# Shaping a minibinder for coronafacic acid synthetase

A phenylalanine stands out at this site on coronafacic acid synthetase from Actinomycetes: it offers an aromatic ring among aliphatic side chains and a stretch rich in glycine and alanine. We follow a 70-residue minibinder as it is varied against this surface. All structures and binding outcomes here come from computational prediction, not from measurement.

Target sequence: MITGSALVETDDPGTVGRRVPGVYADPVAWLMAETVAAALENCGDAAPDRPEEVGVIGVSERATRHTLRALAGSVPGGRISPMRFAGAGAGSLVGVVCSAFGFHGPVSMLPMPLTPAVPLTRALCGDWLLGDPPSAAHVLVVTHEVDDEGKHRAHCLVVSGPTPTRRPRRT

Starting binder: DDDGNFFFYKPSDLLYMDEEDLAIVLRLYSLFVSQYGSYKSLEKVIERAKKILKEKYGYTEEEIEKAINQ

Backbone model:
């Protein structure tokens, strides 16, 4: 069941507002985090409140390629920074989201186009939300695309499981 | 096929990359290995990038060597 959603569009994800000073991350990571924040706000009373029960699936074909290309351009004659190298991996997008919100449920990053990713995200949500036992009570499906004009577009869907007796913040 | 390091690209992650990005991955991952040592997961990414460049984009071994070294 979808209990929240948001859409964020920008021509420059590097200017999206939730950047953390001193944290080295791909601009798409900040766009995804902003979109998650908006989706959680739209959940109202249904917002997840148990971070161990929140899973995150990221989908982006472009993923961290901005950082990858920037790193490639900066390396001639020097040593690769291990931290920048790690931040150029696609999984860092989901890692930043989890870090920003304190989530520590199951995670997956799909650096692929949205259309072929849909059945994979559906299968992962089914596995995590409907397993015996479930791995999560909520799954954030955060997708990112870039259109022909270079506009970045991120969606977040908050997908909740069928067990309302574990509703957030009942105590 | 889950080869461990969450923060690196995995071999399966390269499927949707274009030729330019594949060459960048090949160069950067090869350089990282030369500077910090070989790891199985990084070698698998390097080998997958070579395979795609050869099979999809027709790179010869000489062209692979050139892409690694600049």
């Amino acid at each position: 069941m979808i209990t929240g959603s948001a859409l964020v569009e920008t021509d420059d994800p590097g200017t999206v507002g939730r950047r953390v000073p001193g944290v080295y991350a791909d601009p798409v990571a900040w766009l995804m985090a902003e979109t998650v924040a908006a989706a959680l706000e739209n959940c109202g009373d249904a917002a997840p409140d148990r971070p161990e029960e929140v899973g995150v699936i990221g989908v982006s074909e472009r993923a961290t390629r901005h950082t990858l290309r920037a790193l490639a351009g900066s390396v001639p004659g020097g040593r690769i920074s291990p931290m920048r190298f790690a931040g150029a991996g696609a999984g860092s997008l989901v890692g930043v989201v989890c870090s920003a919100f304190g989530f520590h449920g199951p995670v997956s990053m799909l650096p692929m186009p949205l259309t072929p990713a849909v059945p994979l995200t559906r299968a992962l949500c089914g596995d995590w939300l409907l397993g015996d036992p479930p791995s999560a009570a909520h799954v954030l499906v955060v997708t990112h695309e870039v259109d022909d004009e270079g506009k970045h577009r991120a969606h977040c869907l908050v997908v909740s499981g069928p067990t309302p007796t574990r509703r957030p913040r009942r105590t | 096929d889950d080869d461990g390091n969450f923060f690196f690209y995995k071999p399966s992650d390269l499927l949707y990359m274009d030729e330019e990005d594949l060459a960048i991955v090949l160069r950067l991952y090869s350089l990282f290995v030369s500077q910090y040592g070989s790891y199985k997961s990084l070698e698998k990414v390097i080998e997958r990038a070579k395979k795609i460049l050869k099979e999809k984009y027709g790179y010869t071994e000489e062209e692979i060597e050139k892409a690694i070294n600049q």

The target's phenylalanine, F85, is surrounded by binder residues F8, Y29, F32 and L42. The binder's second helix runs along target L68, A72, V75 and I80, while its loop from F6 to Y9 lies against the small residues around target G89. Each variant is made from the best design so far, and changes carry forward only when they improve on it.

## The loop and the second helix

Checked in silico, K to M at position 10 looks like a wash. This loop lysine only grazes target M109, and methionine finds no lasting partner, so the added hydrophobicity seems to go unused.

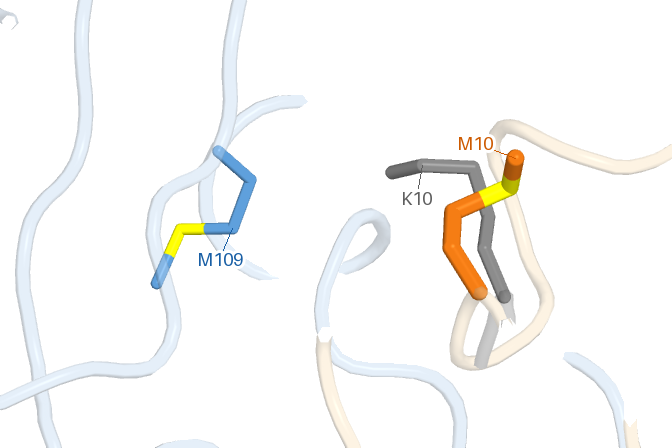
K to M at position 10 near target M109, with the old side chain gray, the new one orange and the target blue. The close-ups each come from a single predicted structure, whose polar contacts are dashed; only those that persist from model to model count as bonds in the text.

The binder bearing Y to M at position 29 is predicted to perform like the starting design. Both side chains reach target F85 from the second helix, suggesting that a flexible nonpolar group can stand in for this ring.

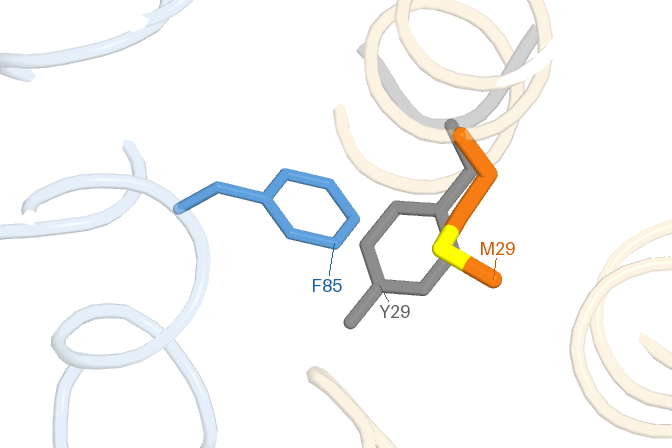
Y to M at position 29, beside target F85.

Changing Y to I at position 9, F to I at position 32 and Y to Q at position 36 leaves the modelled hold on the target far looser. In the loop, I9 cannot make tyrosine's hydrogen bond to target T64 and touches only target A88. On the helix, I32 loses target P82, and Q36 gives up all steady contact, including a hydrogen bond to the target's I80 backbone. Three rings disappear together, so none can be blamed alone.

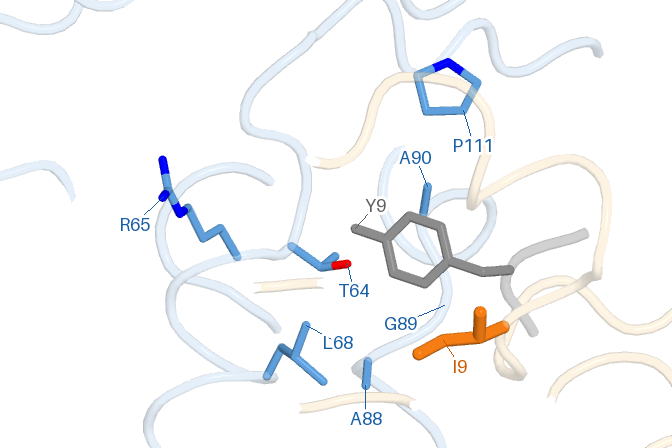
Y to I at position 9, with target residues including T64, L68 and A88.

The variant with Y to D at position 9 should bind about as well as the starting design. Aspartate keeps none of tyrosine's contacts, but binder F8 shifts from target F85 to target G89 and A90. That rearrangement may compensate for the missing ring.

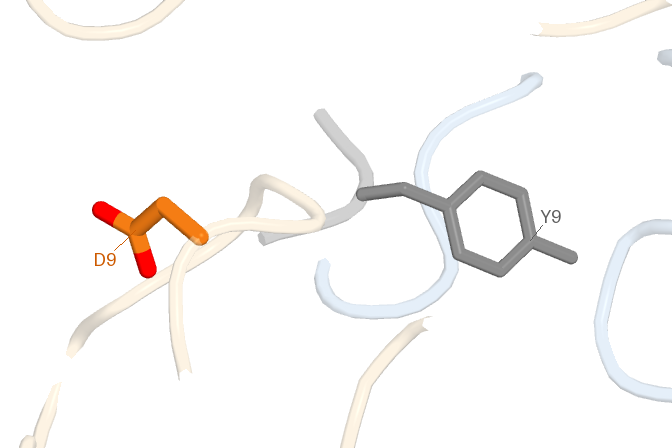
Y to D at position 9, with the old binder laid onto the new pose and no target residue near enough to draw.

In silico, L to F at position 28 looks like a downgrade. From the middle of the second helix, phenylalanine keeps leucine's contacts with target L68, L71 and A72 and adds I80 and F85. However, binder V25 loses target L68, and binder F32 loses target P82. The larger ring may gain its contacts by displacing its neighbors.

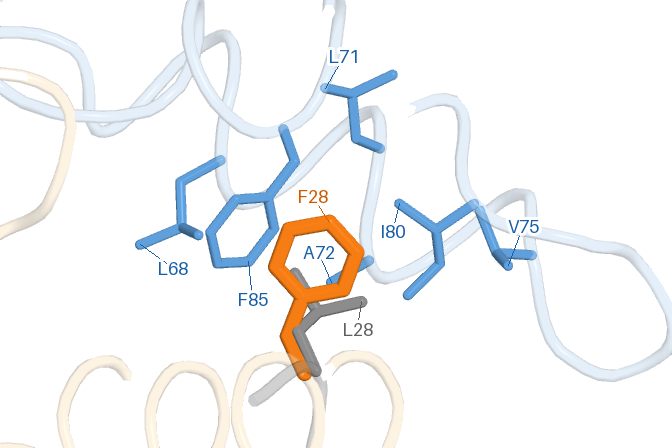
L to F at position 28, among target L68, L71, A72, I80 and F85.

The binder bearing F to M at position 8, L to M at position 31 and F to L at position 32 is predicted to fall far short of the starting design. M31 preserves the contacts with target V75 and I80, but M8 only skims target F85, and L32 misses target P82. Binder L42 also leaves target F85. Thinner packing around that ring is a plausible cause, though the changes are not separated.

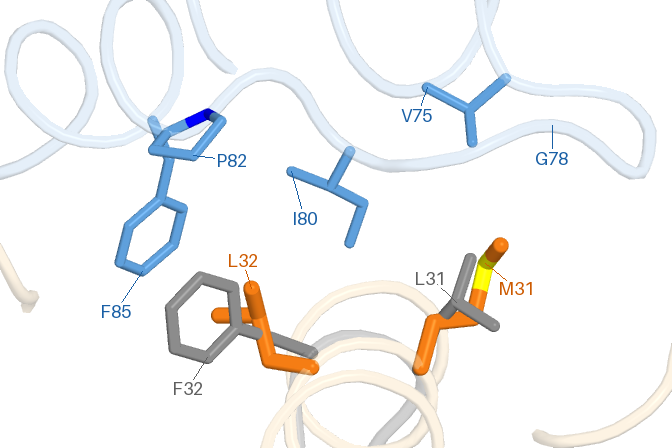
F to L at position 32 and L to M at position 31, with target V75, I80, P82 and F85.

Changing F to L at position 6, K to D at position 10 and Y to I at position 36 loosens the predicted hold. Binder L6 gains backbone hydrogen bonds to target G91 and S92 but loses target V94 and G95, while D10 has no stable partner. Binder I36 still meets target P82 but loses target R79 and the hydrogen bond to I80. The losses appear to outweigh the gains.

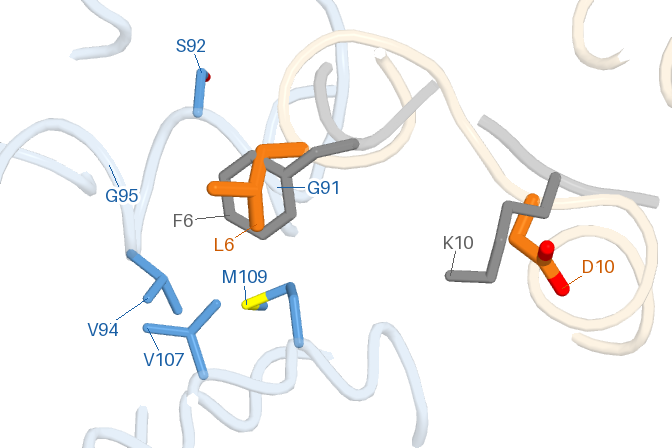
F to L at position 6 and K to D at position 10, with target G91, S92, V94, V107 and M109.

The variant with Y to L at position 9 is expected to bind more tightly than the starting design. Leucine stays against target G89 and A90 while giving up T64 and L68, and binder I24 picks up target A72. These contacts do not readily explain the gain. L9 carries forward into the best design so far.

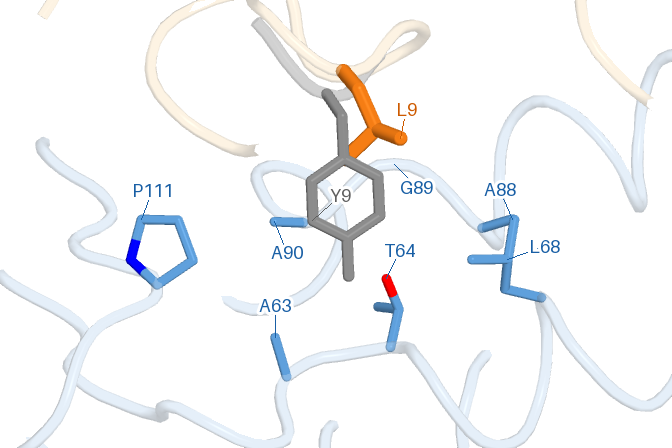
Y to L at position 9, with target T64, L68, G89 and A90.

Checked together in silico, D to V at position 21, F to Y at position 32 and R to E at position 48 look like an upgrade. On the second helix, V21 rests against target R65, giving up aspartate's salt bridges to target R65 and R69. Y32 keeps a ring against target I80 and F85, and E48, on the third helix, has no steady contact, just as before. Exposed salt bridges often contribute little, which may make their loss affordable, but the source of the gain is unresolved. All three changes carry forward.

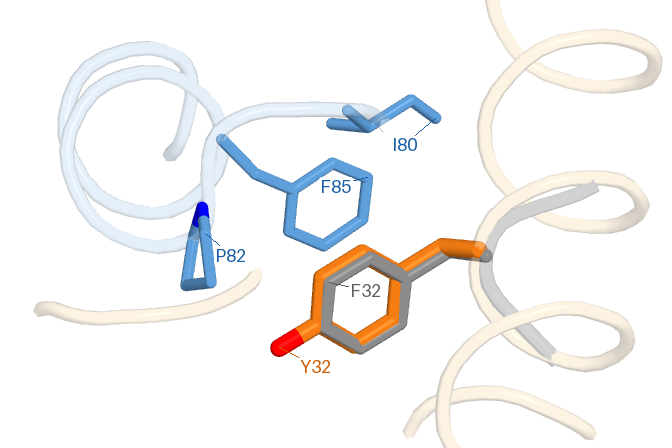
F to Y at position 32, beside target I80, P82 and F85.

## The rings at binder positions 6 and 32

The binder bearing D to L at position 2, F to W at position 6 and Y to I at position 32 is predicted to underperform the best design so far by a wide margin. Beforehand, D2 has no regular partner, F6 lies on target G91, G95 and V107, and Y32 meets target I80 and F85. The variant cannot be placed reliably, so crowding by tryptophan and poorer packing by isoleucine remain guesses.

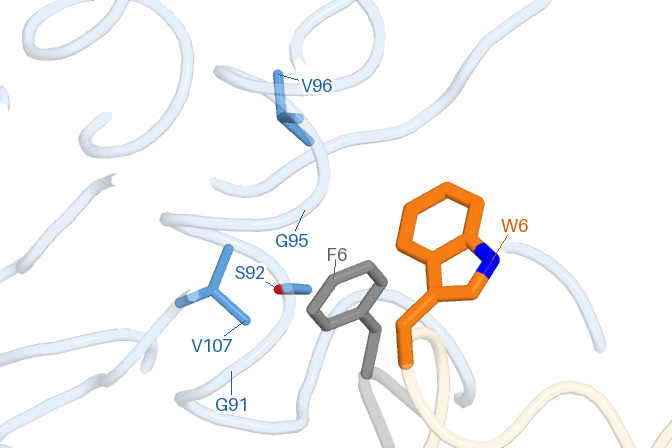
F to W at position 6, with target G91, G95 and V107.

Changing F to N at position 6, E to D at position 20 and Y to L at position 32 leaves the computed hold much looser. Two interface rings are removed, and the binder acid that pairs with target R69 is shortened. Again the bound arrangement is too uncertain to read. This variant and the previous one both alter positions 6 and 32, hinting that at least one of these matters.

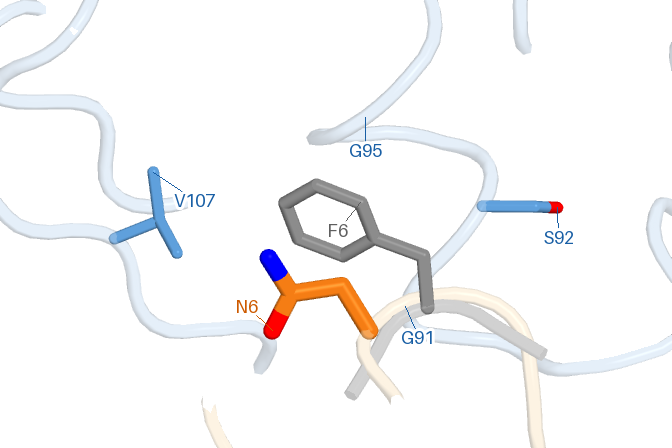
F to N at position 6, with target G91, S92, G95 and V107.

## The loop and the first helix

The variant with L to Y at position 9 should, by prediction, bind more tightly than the best design so far. The restored tyrosine hydrogen bonds to the side chain and backbone of target T64 and reaches target L68 and P111 as well as G89 and A90. Binder F7 also gains backbone hydrogen bonds to target A90 and G91. Y9 carries forward. Since leucine is favored before positions 21, 32 and 48 change, the preference here seems to depend on the rest of the binder.

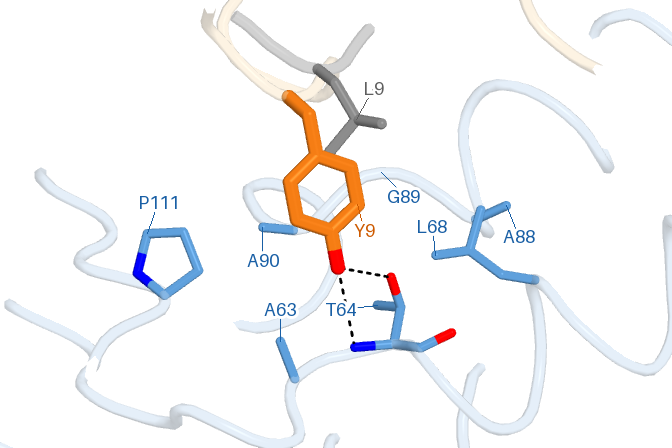
L to Y at position 9, among target T64, L68, G89, A90 and P111.

In silico, F to Y at position 7 looks like an even trade. This loop residue loses side-chain contact with target G91 and G95 but stays against A86 and S92. Its backbone hydrogen bonds survive, which may explain the tolerance.

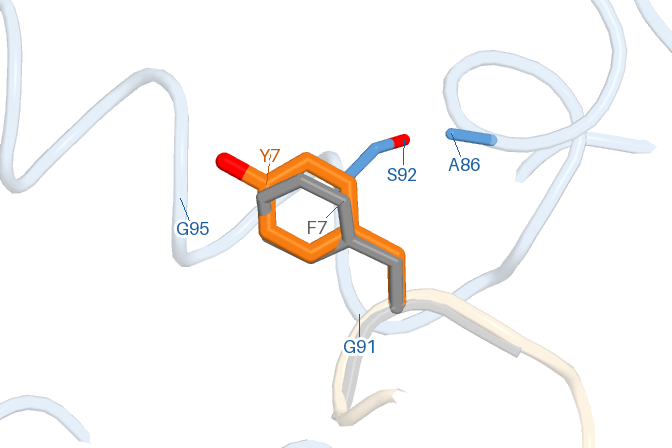
F to Y at position 7, with target A86, G91, S92 and G95.

The binder bearing D to H at position 13 is predicted to match the best design so far. Either residue touches target P111 from the first helix, so this contact apparently needs no negative charge.

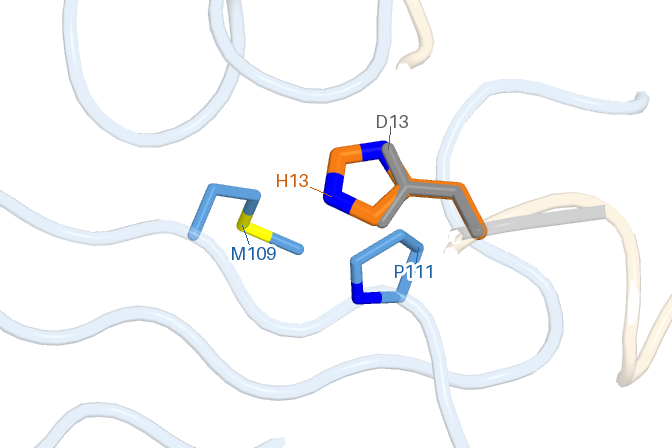
D to H at position 13, near target M109 and P111.

Changing Y to I at position 9 leaves the modelled grip far weaker. Of tyrosine's partners, isoleucine retains only target L68, and binder F7 loses its backbone hydrogen bond to target A90. Isoleucine branches closer to the backbone than leucine does, which may make it a more awkward fit for this loop.

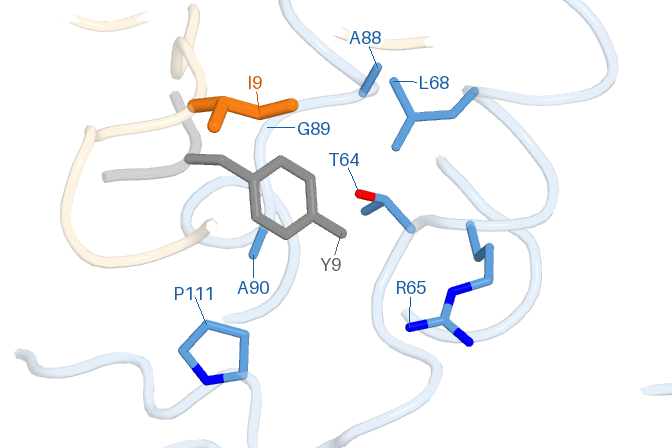
Y to I at position 9, with target T64, L68, G89, A90 and P111.

The variant with Y to M at position 9 is expected to bind less tightly than the best design so far. Methionine keeps target L68 and G89 but loses T64, A90 and P111, while binder F6 slips off target G91, V94 and V107. In this version of the binder, a flexible chain seems only a partial substitute for tyrosine.

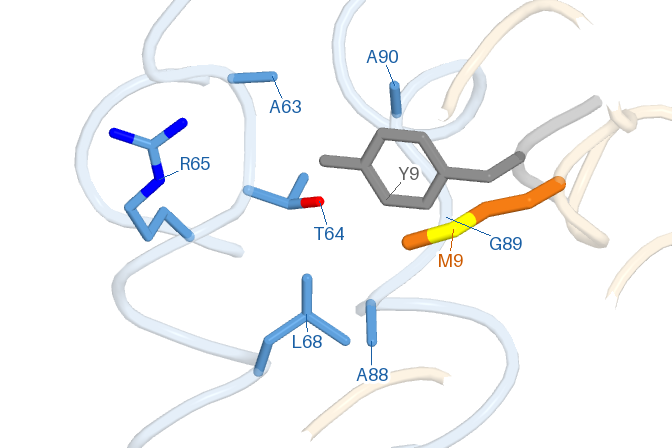
Y to M at position 9, with target T64, L68, G89 and A90.

## The end of the second helix

Checked in silico, Y to W at position 36 looks like a wash. Tryptophan preserves both the hydrogen bond to the target's I80 backbone and the contact with target P82. Either ring carries a hydrogen bond donor and seems able to do the job, so Y36 stays.

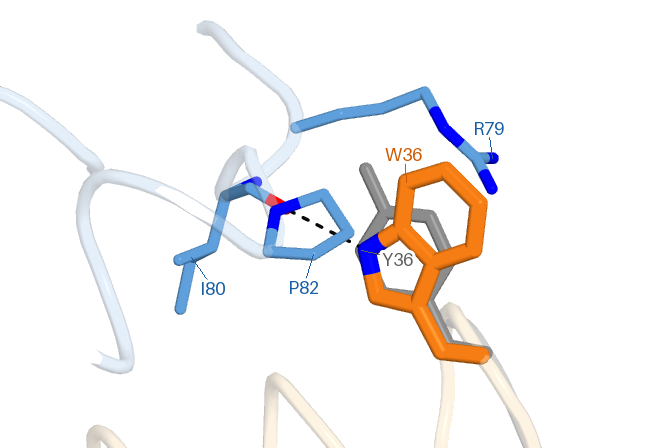
Y to W at position 36, beside target R79, I80 and P82.

## The interface as a whole

The best design overall: DDDGNFFFYKPSDLLYMDEEVLAIVLRLYSLYVSQYGSYKSLEKVIEEAKKILKEKYGYTEEEIEKAINQ

It carries D to V at position 21, F to Y at position 32 and R to E at position 48, with position 9 back at its original tyrosine. Its modelled interface is confident, and it is predicted to bind far better than the start, a gain that belongs to the three changes as a group.

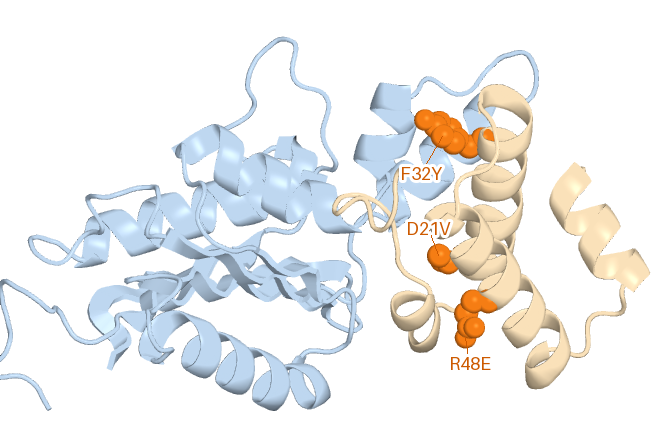
The final complex, with the target pale blue, the binder pale orange and side chains that differ from the start as orange spheres.

The predictions favor an aromatic binder loop at positions 6 to 9, with the backbone of position 7 bonded to target A90 and G91. Position 7 accepts F or Y. In the final setting, position 9 prefers tyrosine, which combines broad packing with hydrogen bonds to target T64.

Along the second helix, they favor leucine over phenylalanine at 28, a ring at 32 against target I80 and F85, and an aromatic hydrogen bond donor at 36. The case for needing rings at 6, 8, 32 and 36 rests on combined changes. Positions 10, 13 and 29 tolerate the single substitutions tried, and the salt bridges at 21 appear dispensable. The predictions argue against extra bulk at 28, isoleucine or methionine at 9, and stripping several rings from the interface at once.